User: The target is an EGF-like domain-containing protein from Myxococcota. The site is mostly loops, with acidic and polar side chains next to a stretch rich in glycine and hydrophobic residues. How does a minibinder suit both kinds of surface?

Target: MKKLTSESSQRGGSSRSSQRSGLFMLAVASLGLIALGCESGGVGDPCIPEDEYNPSFSSFSSEEVNVESRSFQCETRVCLVNKFQGRVSCPYGSQGQNENGDADPTSLCPIPGTSPDSTALEDKVTAAVTPQQVDRREDDAVYCSCRCANAQGGTDDGANYCECPSGFSCEKLVDDVGLGGTQLAGSYCVREGTNKVGTGAECNSVQENCPPKYEY

Starting binder: QNPRLFRMVDYLLEKILGKGKHVSEIPDKDSKIRVALRVVFYLRKEGFSEEEVEEFKREWKRRYMQ

Reply: It has to balance pairing charges and covering hydrophobic groups against the cost of taking polar groups out of water. All structures and binding changes here are computed, not measured.

User: Binder Phe41, in helix 2, rests against the target's Ser61, Glu63 and Glu64. Is Phe41 to His favourable or unfavourable for binding?

Reply: Neither; it looks neutral in the prediction. His41 keeps both glutamate contacts and hydrogen-bonds to Ser61, so one compact, flat ring can apparently replace another. The starting design remains the running best.

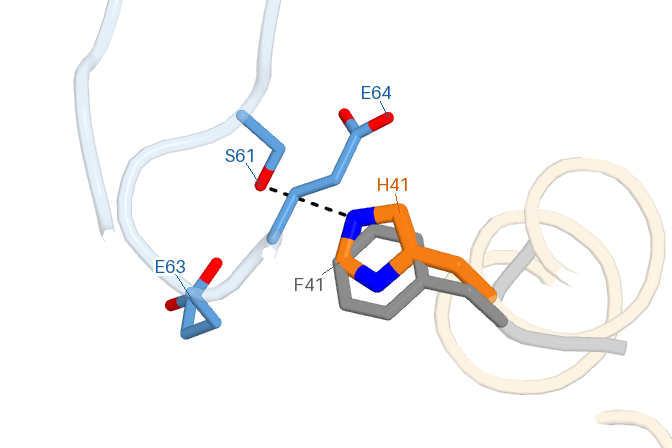
Phe41 to His beside target Ser61, Glu63 and Glu64, with the old side chain gray, the new one orange and target residues blue. Each close-up shows one of several predicted models, with close polar atoms joined by dashes; only those that persist from model to model count as bonds in the text.

User: Binder Leu37, also in helix 2, touches target Val177. Verdict on Leu37 to Asp?

Reply: Neutral, as modelled. Asp37 still touches Val177, while binder Arg34 loses its hydrogen bond to target Asn66. The contacts do not explain why a charge is tolerated here. The swap is not kept.

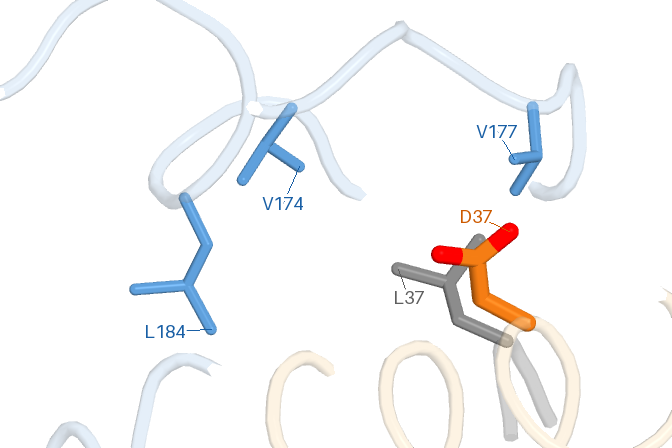
Leu37 to Asp, with target Val174, Val177 and Leu184.

User: In helix 3, binder Lys57 lies against target Val177 and Leu179 and hydrogen-bonds to the Val177 backbone. Would Lys57 to Ile leave binding unaffected?

Reply: No, predicted binding rises. Ile57 contacts both residues without the hydrogen bond, and binder Ile33 loses touch with target Gly181. An uncharged, hydrophobic side chain probably suits this greasy patch better. This candidate becomes the running best.

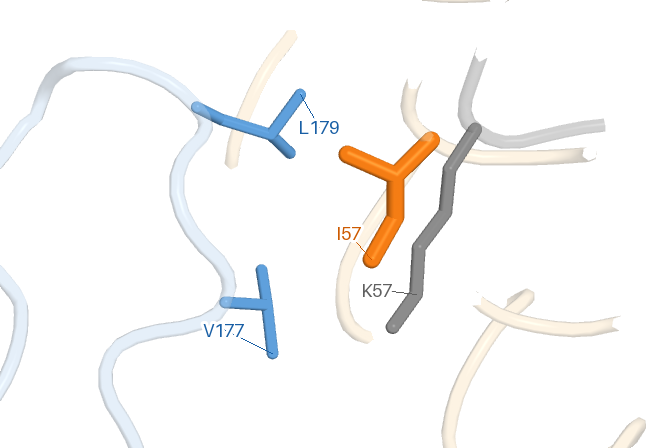
Lys57 to Ile, with target Val177 and Leu179.

User: Binder Ala36, in helix 2, only grazes target Leu179. What does Ala36 to Phe do to affinity?

Reply: It lowers the computed affinity. Phe36 reaches target Val177 and Leu179, but binder Ile57 loses both. The ring seems to displace a neighbour that already covers the patch, so Ala36 stays.

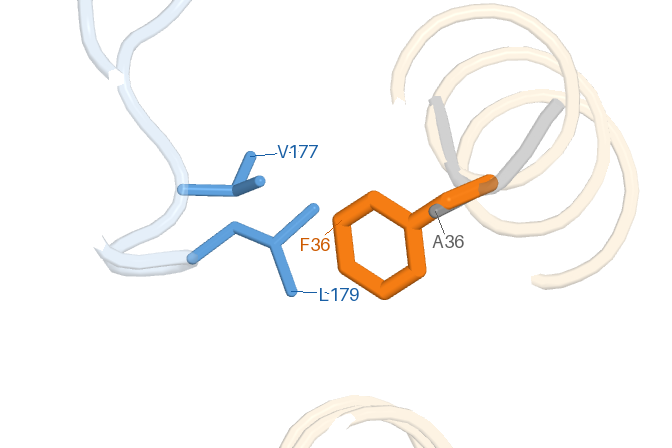
Ala36 to Phe, with target Val177 and Leu179.

User: Binder Arg34, in helix 2, forms a salt bridge with target Asp51, hydrogen-bonds to Asn66 and leans on Asn66 and Glu68. Is Arg34 to His favourable or unfavourable?

Reply: Unfavourable, by prediction. His34 hydrogen-bonds to Asn66 and to the backbone of target Val67, which it also rests against, but the salt bridge and Glu68 contact are gone. Histidine probably lacks the reach and charge to pair with Asp51. Arg34 stays.

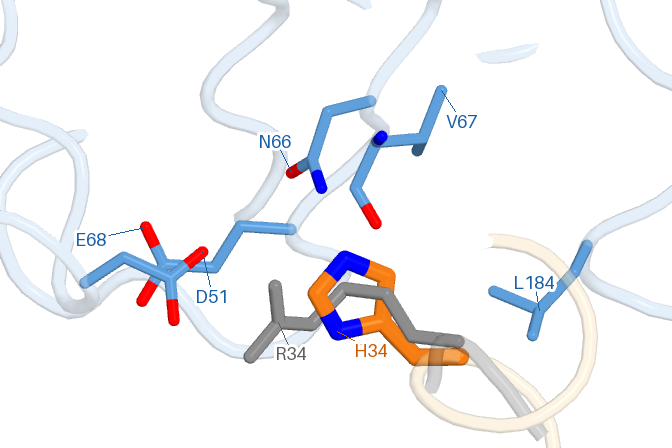
Arg34 to His, with target Asp51, Asn66, Val67, Glu68 and Leu184.

User: Binder Tyr42, in helix 2, touches target Ser61 and hydrogen-bonds to Glu64. Verdict on Tyr42 to Phe?

Reply: Neutral in the model. Phe42 only brushes those residues and cannot make the hydrogen bond, which suggests that the bond gains little over hydration by water. The running best keeps Tyr42.

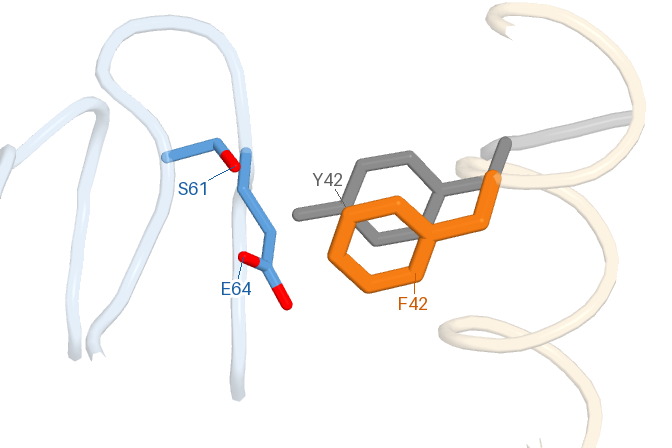
Tyr42 to Phe, with target Ser61 and Glu64.

User: Is it true that Tyr42 to Arg, at that same spot by target Ser61 and Glu64, would leave binding unaffected?

Reply: No, binding is expected to drop. Arg42 forms a salt bridge with Glu64, and binder Asp30 gains one with target Arg70. Since Phe is tolerated, losing the aromatic ring or desolvating a new charge may cost more than these pairs return. The swap is set aside.

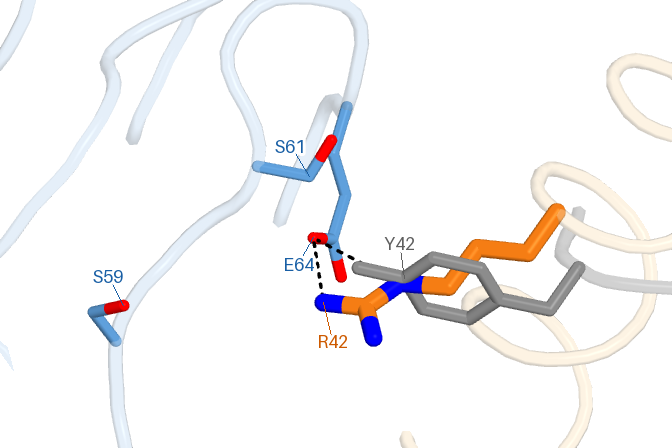
Tyr42 to Arg, with target Ser59, Ser61 and Glu64.

User: Asp28, in a binder loop, sits against target Arg70 and forms a salt bridge with it. Tell me what Asp28 to Tyr does to affinity.

Reply: It raises the predicted affinity. Tyr28 lies against Arg70 with no salt bridge. Elsewhere, the backbone of binder Ile16 gains a hydrogen bond to target Asn54, and binder Tyr42 slips off target Ser61. An aromatic face can pair well with arginine and is cheaper to desolvate than a carboxylate, which may explain the gain. Tyr28 joins Ile57 in the running best.

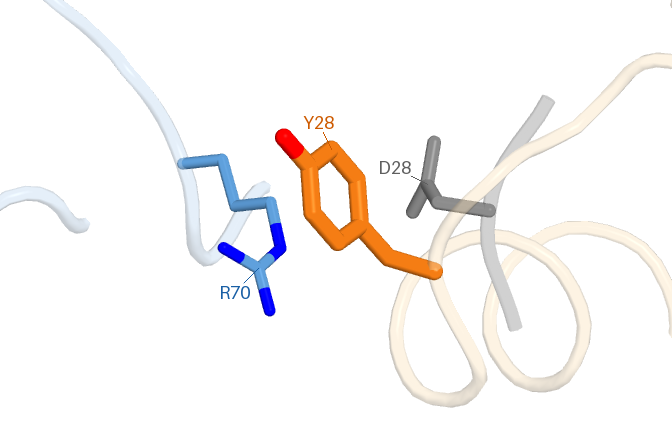
Asp28 to Tyr, with target Arg70.

User: Binder Tyr28 touches target Arg70, while binder Arg34 engages target Asp51, Asn66 and Glu68. Is Tyr28 to Asn together with Arg34 to Lys favourable or unfavourable?

Reply: Unfavourable, as computed. Asn28 still meets Arg70, and Lys34 keeps the Asp51 salt bridge, but it touches Asn66 without a hydrogen bond and leaves Glu68. Binder Arg38 loses its own bridge to Asp51, and binder Ile16 its bond to target Asn54. Either swap could be responsible, and neither is kept.

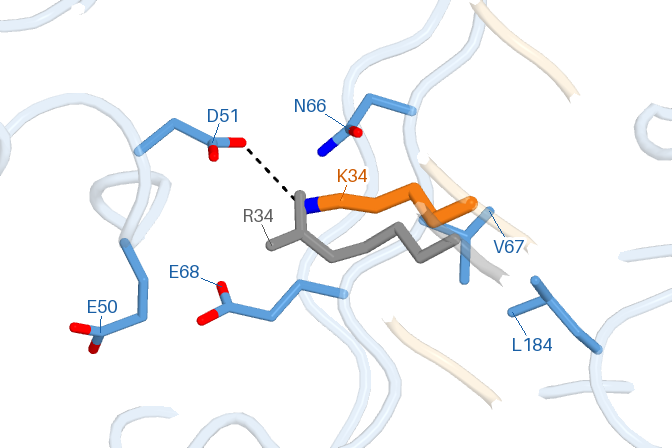
Arg34 to Lys, with target Glu50, Asp51, Asn66, Val67, Glu68 and Leu184.

User: Lys19, in a binder loop, has no lasting contact with the target, and binder Ile57 covers target Val177 and Leu179. Verdict on Lys19 to Pro with Ile57 to Leu?

Reply: Beneficial, the model predicts. Pro19 grazes target Ser56, and Leu57 holds both hydrophobic contacts. Binder Met65 now reaches Leu179, while binder Lys61 loses its hydrogen bond to the backbone of target Gly178. Proline may stiffen the loop and leucine may suit the helix better, but their effects cannot be separated. Both enter the running best.

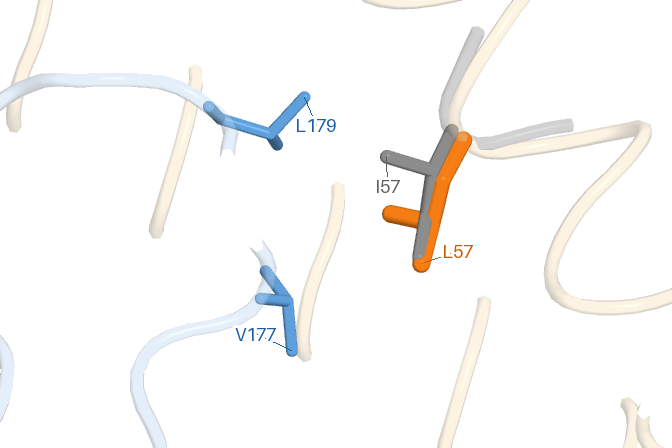
Ile57 to Leu, with target Val177 and Leu179.

User: With binder Leu57 now on target Val177 and Leu179, would Leu57 to Trp leave binding unaffected?

Reply: No, modelled binding drops. Trp57 touches both, but binder Leu37 loses Val177, binder Trp60 loses Leu179, and binder Ile33 trades target Gly181 for Thr182. The bulky indole probably disturbs the packing around it. Leu57 stays.

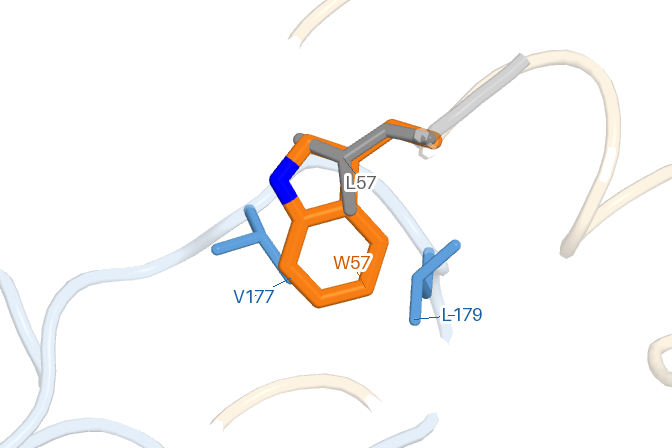
Leu57 to Trp, with target Val177 and Leu179.

User: Binder Phe41 still lies across target Ser61, Glu63 and Glu64. What does Phe41 to Trp do to affinity?

Reply: It lowers predicted affinity sharply. Trp41 keeps the glutamates but loses Ser61, and the binder shifts on the target. The double ring appears too large for this spot, so the candidate is dropped.

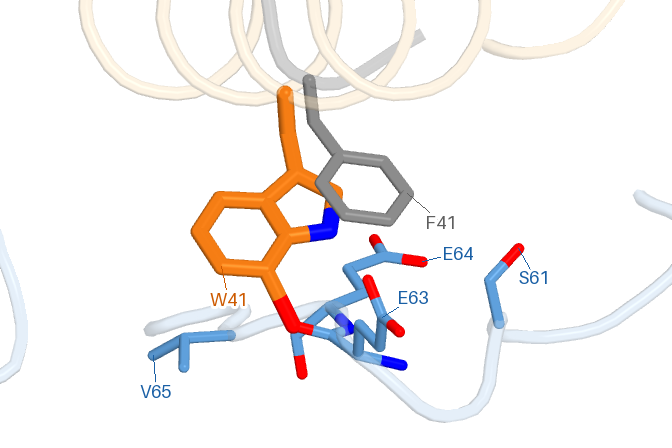
Phe41 to Trp, with target Ser61, Glu63, Glu64 and Val65.

User: Is Phe41 to Lys, against that same target serine and pair of glutamates, favourable or unfavourable?

Reply: Strongly unfavourable in the prediction. Lys41 hydrogen-bonds to the backbone of target Glu63 and touches Glu64, but forms a salt bridge with neither. Binder Tyr42 also loses the hydrogen bonds it makes to target Ser61 and Glu64 in the running best. A flexible cation seems a poor substitute for a flat ring, even beside acids. Phe41 stays.

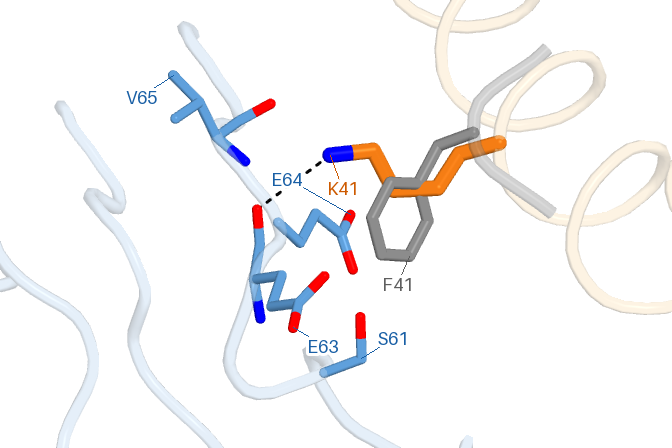
Phe41 to Lys, with target Ser61, Glu63, Glu64 and Val65.

User: Binder Tyr28 rests on target Arg70. Verdict on Tyr28 to Asp?

Reply: Detrimental, as modelled. Asp28 touches Arg70 and restores the salt bridge, with no other contacts changing. This agrees with the opposite swap and suggests that the ring itself is worth more here than the charge pair. Tyr28 stays.

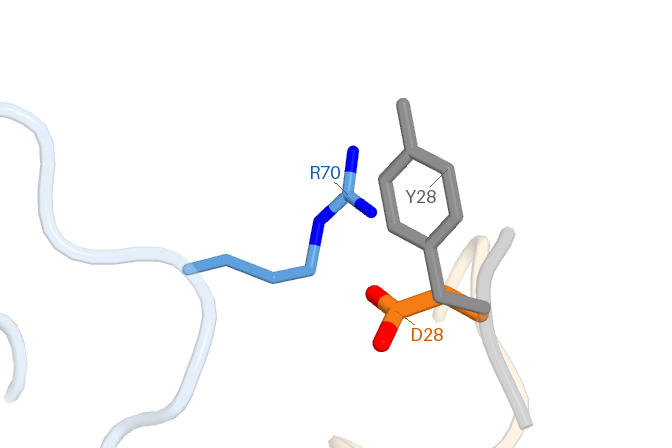
Tyr28 to Asp, with target Arg70.

User: Would Phe41 to Asn, replacing the ring that meets target Ser61, Glu63 and Glu64, leave binding unaffected?

Reply: No, computed binding falls steeply. Asn41 only skims Ser61, and binder Tyr42 loses its hydrogen bonds to Ser61 and Glu64. Because histidine is tolerated, the likely trouble is the missing ring surface more than polarity. The running best is unchanged.

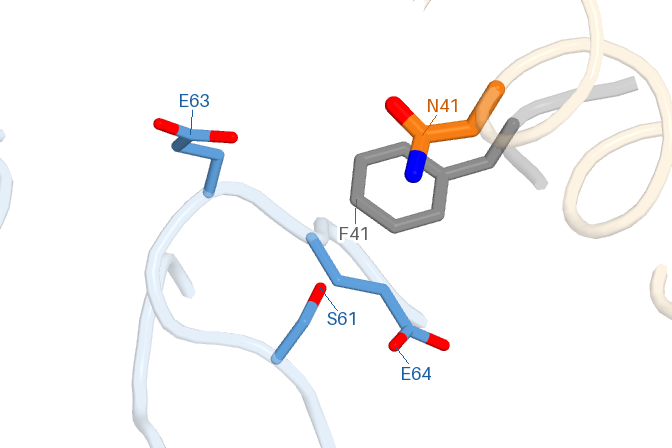
Phe41 to Asn, with target Ser61, Glu63 and Glu64.

User: Binder Tyr28 contacts target Arg70, and binder Phe41 contacts target Ser61, Glu63 and Glu64. What does Tyr28 to Met plus Phe41 to Tyr do to affinity?

Reply: It lowers the expected affinity greatly. The model cannot place this binder reliably, so there are no new contacts to interpret, and this candidate alone cannot show which swap is responsible. Neither is carried forward.

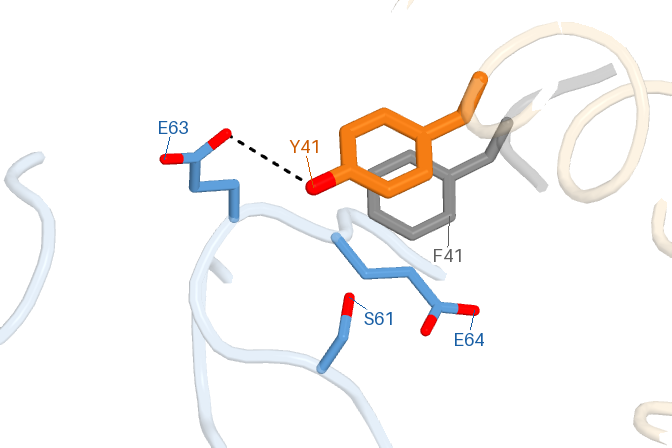
Phe41 to Tyr, with target Ser61, Glu63 and Glu64.

User: Binder Lys15, in helix 1, brushes target Asn54, Ser56 and Phe57, and binder Ala36 just reaches target Leu179. Is Lys15 to Ile with Ala36 to Val favourable or unfavourable?

Reply: Unfavourable, by prediction. Ile15 makes only faint contact with Asn54 and Ser56. Val36 settles against Leu179, while binder Met65 loses that residue. Binder Ile33 also leaves target Gly181, and binder Asp30 gains target Leu184. Crowding at binder position 36 would fit the phenylalanine result there, though Ile15 may contribute. Both swaps are dropped.

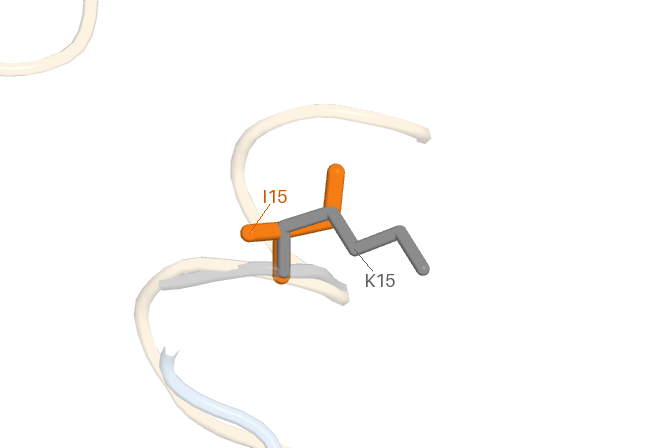
Lys15 to Ile, with no target residue near enough to be drawn.

User: Verdict on Phe41 to Tyr alone, where the binder's ring meets target Ser61, Glu63 and Glu64?

Reply: Severely detrimental in the model. Tyr41 touches the same residues, so the contacts do not explain the loss. Its hydroxyl may lack room or be buried without a partner. This swap could by itself account for the poor result alongside Met28, and it is not kept.

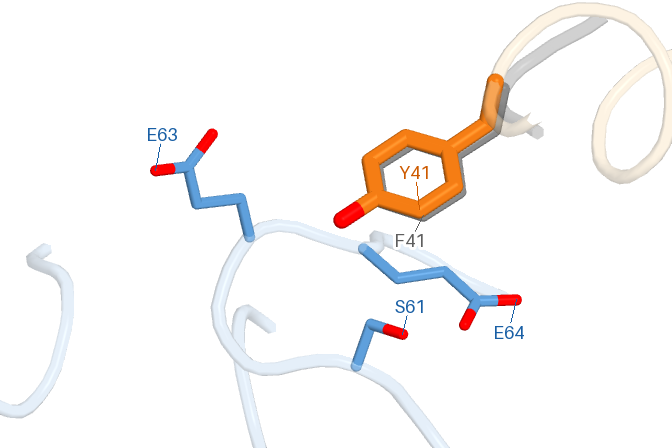
Phe41 to Tyr, with target Ser61, Glu63 and Glu64.

User: Which candidate is best overall?

Reply: The one with Pro19, Tyr28 and Leu57 in place of the starting Lys19, Asp28 and Lys57. It is predicted to bind far better than the start, and its interface is modelled with confidence.

Final binder: QNPRLFRMVDYLLEKILGPGKHVSEIPYKDSKIRVALRVVFYLRKEGFSEEEVEEFLREWKRRYMQ

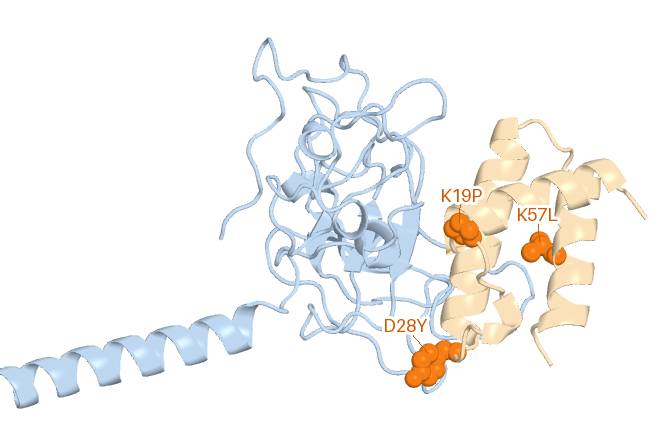
The whole final complex, with the target pale blue, the binder pale orange and side chains that differ from the start as orange spheres.

User: So what does this target want from a binder?

Reply: On the acidic surface, the predictions favour a compact aromatic ring at binder position 41, the most sensitive position tested. Phe and His do about equally well, while Tyr, Trp, Lys and Asn do far worse. Around it, binder Arg34 pairs with target Asp51, binder Arg38 with Asp51 and Glu64, and binder Lys45 with Glu63. Of these basic residues only Arg34 is varied, and it is best retained. Binder position 42 accepts Tyr or Phe, and at position 28 Tyr is preferred to Asp against target Arg70.

On the target's hydrophobic loop around Val177 and Leu179, they favour a medium aliphatic side chain at binder position 57, either Ile or Leu, the latter tested together with Pro19. Binder Ile33, Leu37, Trp60, Lys61 and Met65 complete that contact, although position 37 tolerates Asp.

The predictions argue for keeping binder position 36 small and avoiding Trp at 57, since added bulk appears to displace neighbours. They also argue against choosing by charge alone: Asp28 and Arg42 on the binder each form a salt bridge, yet each ranks below tyrosine at the same position.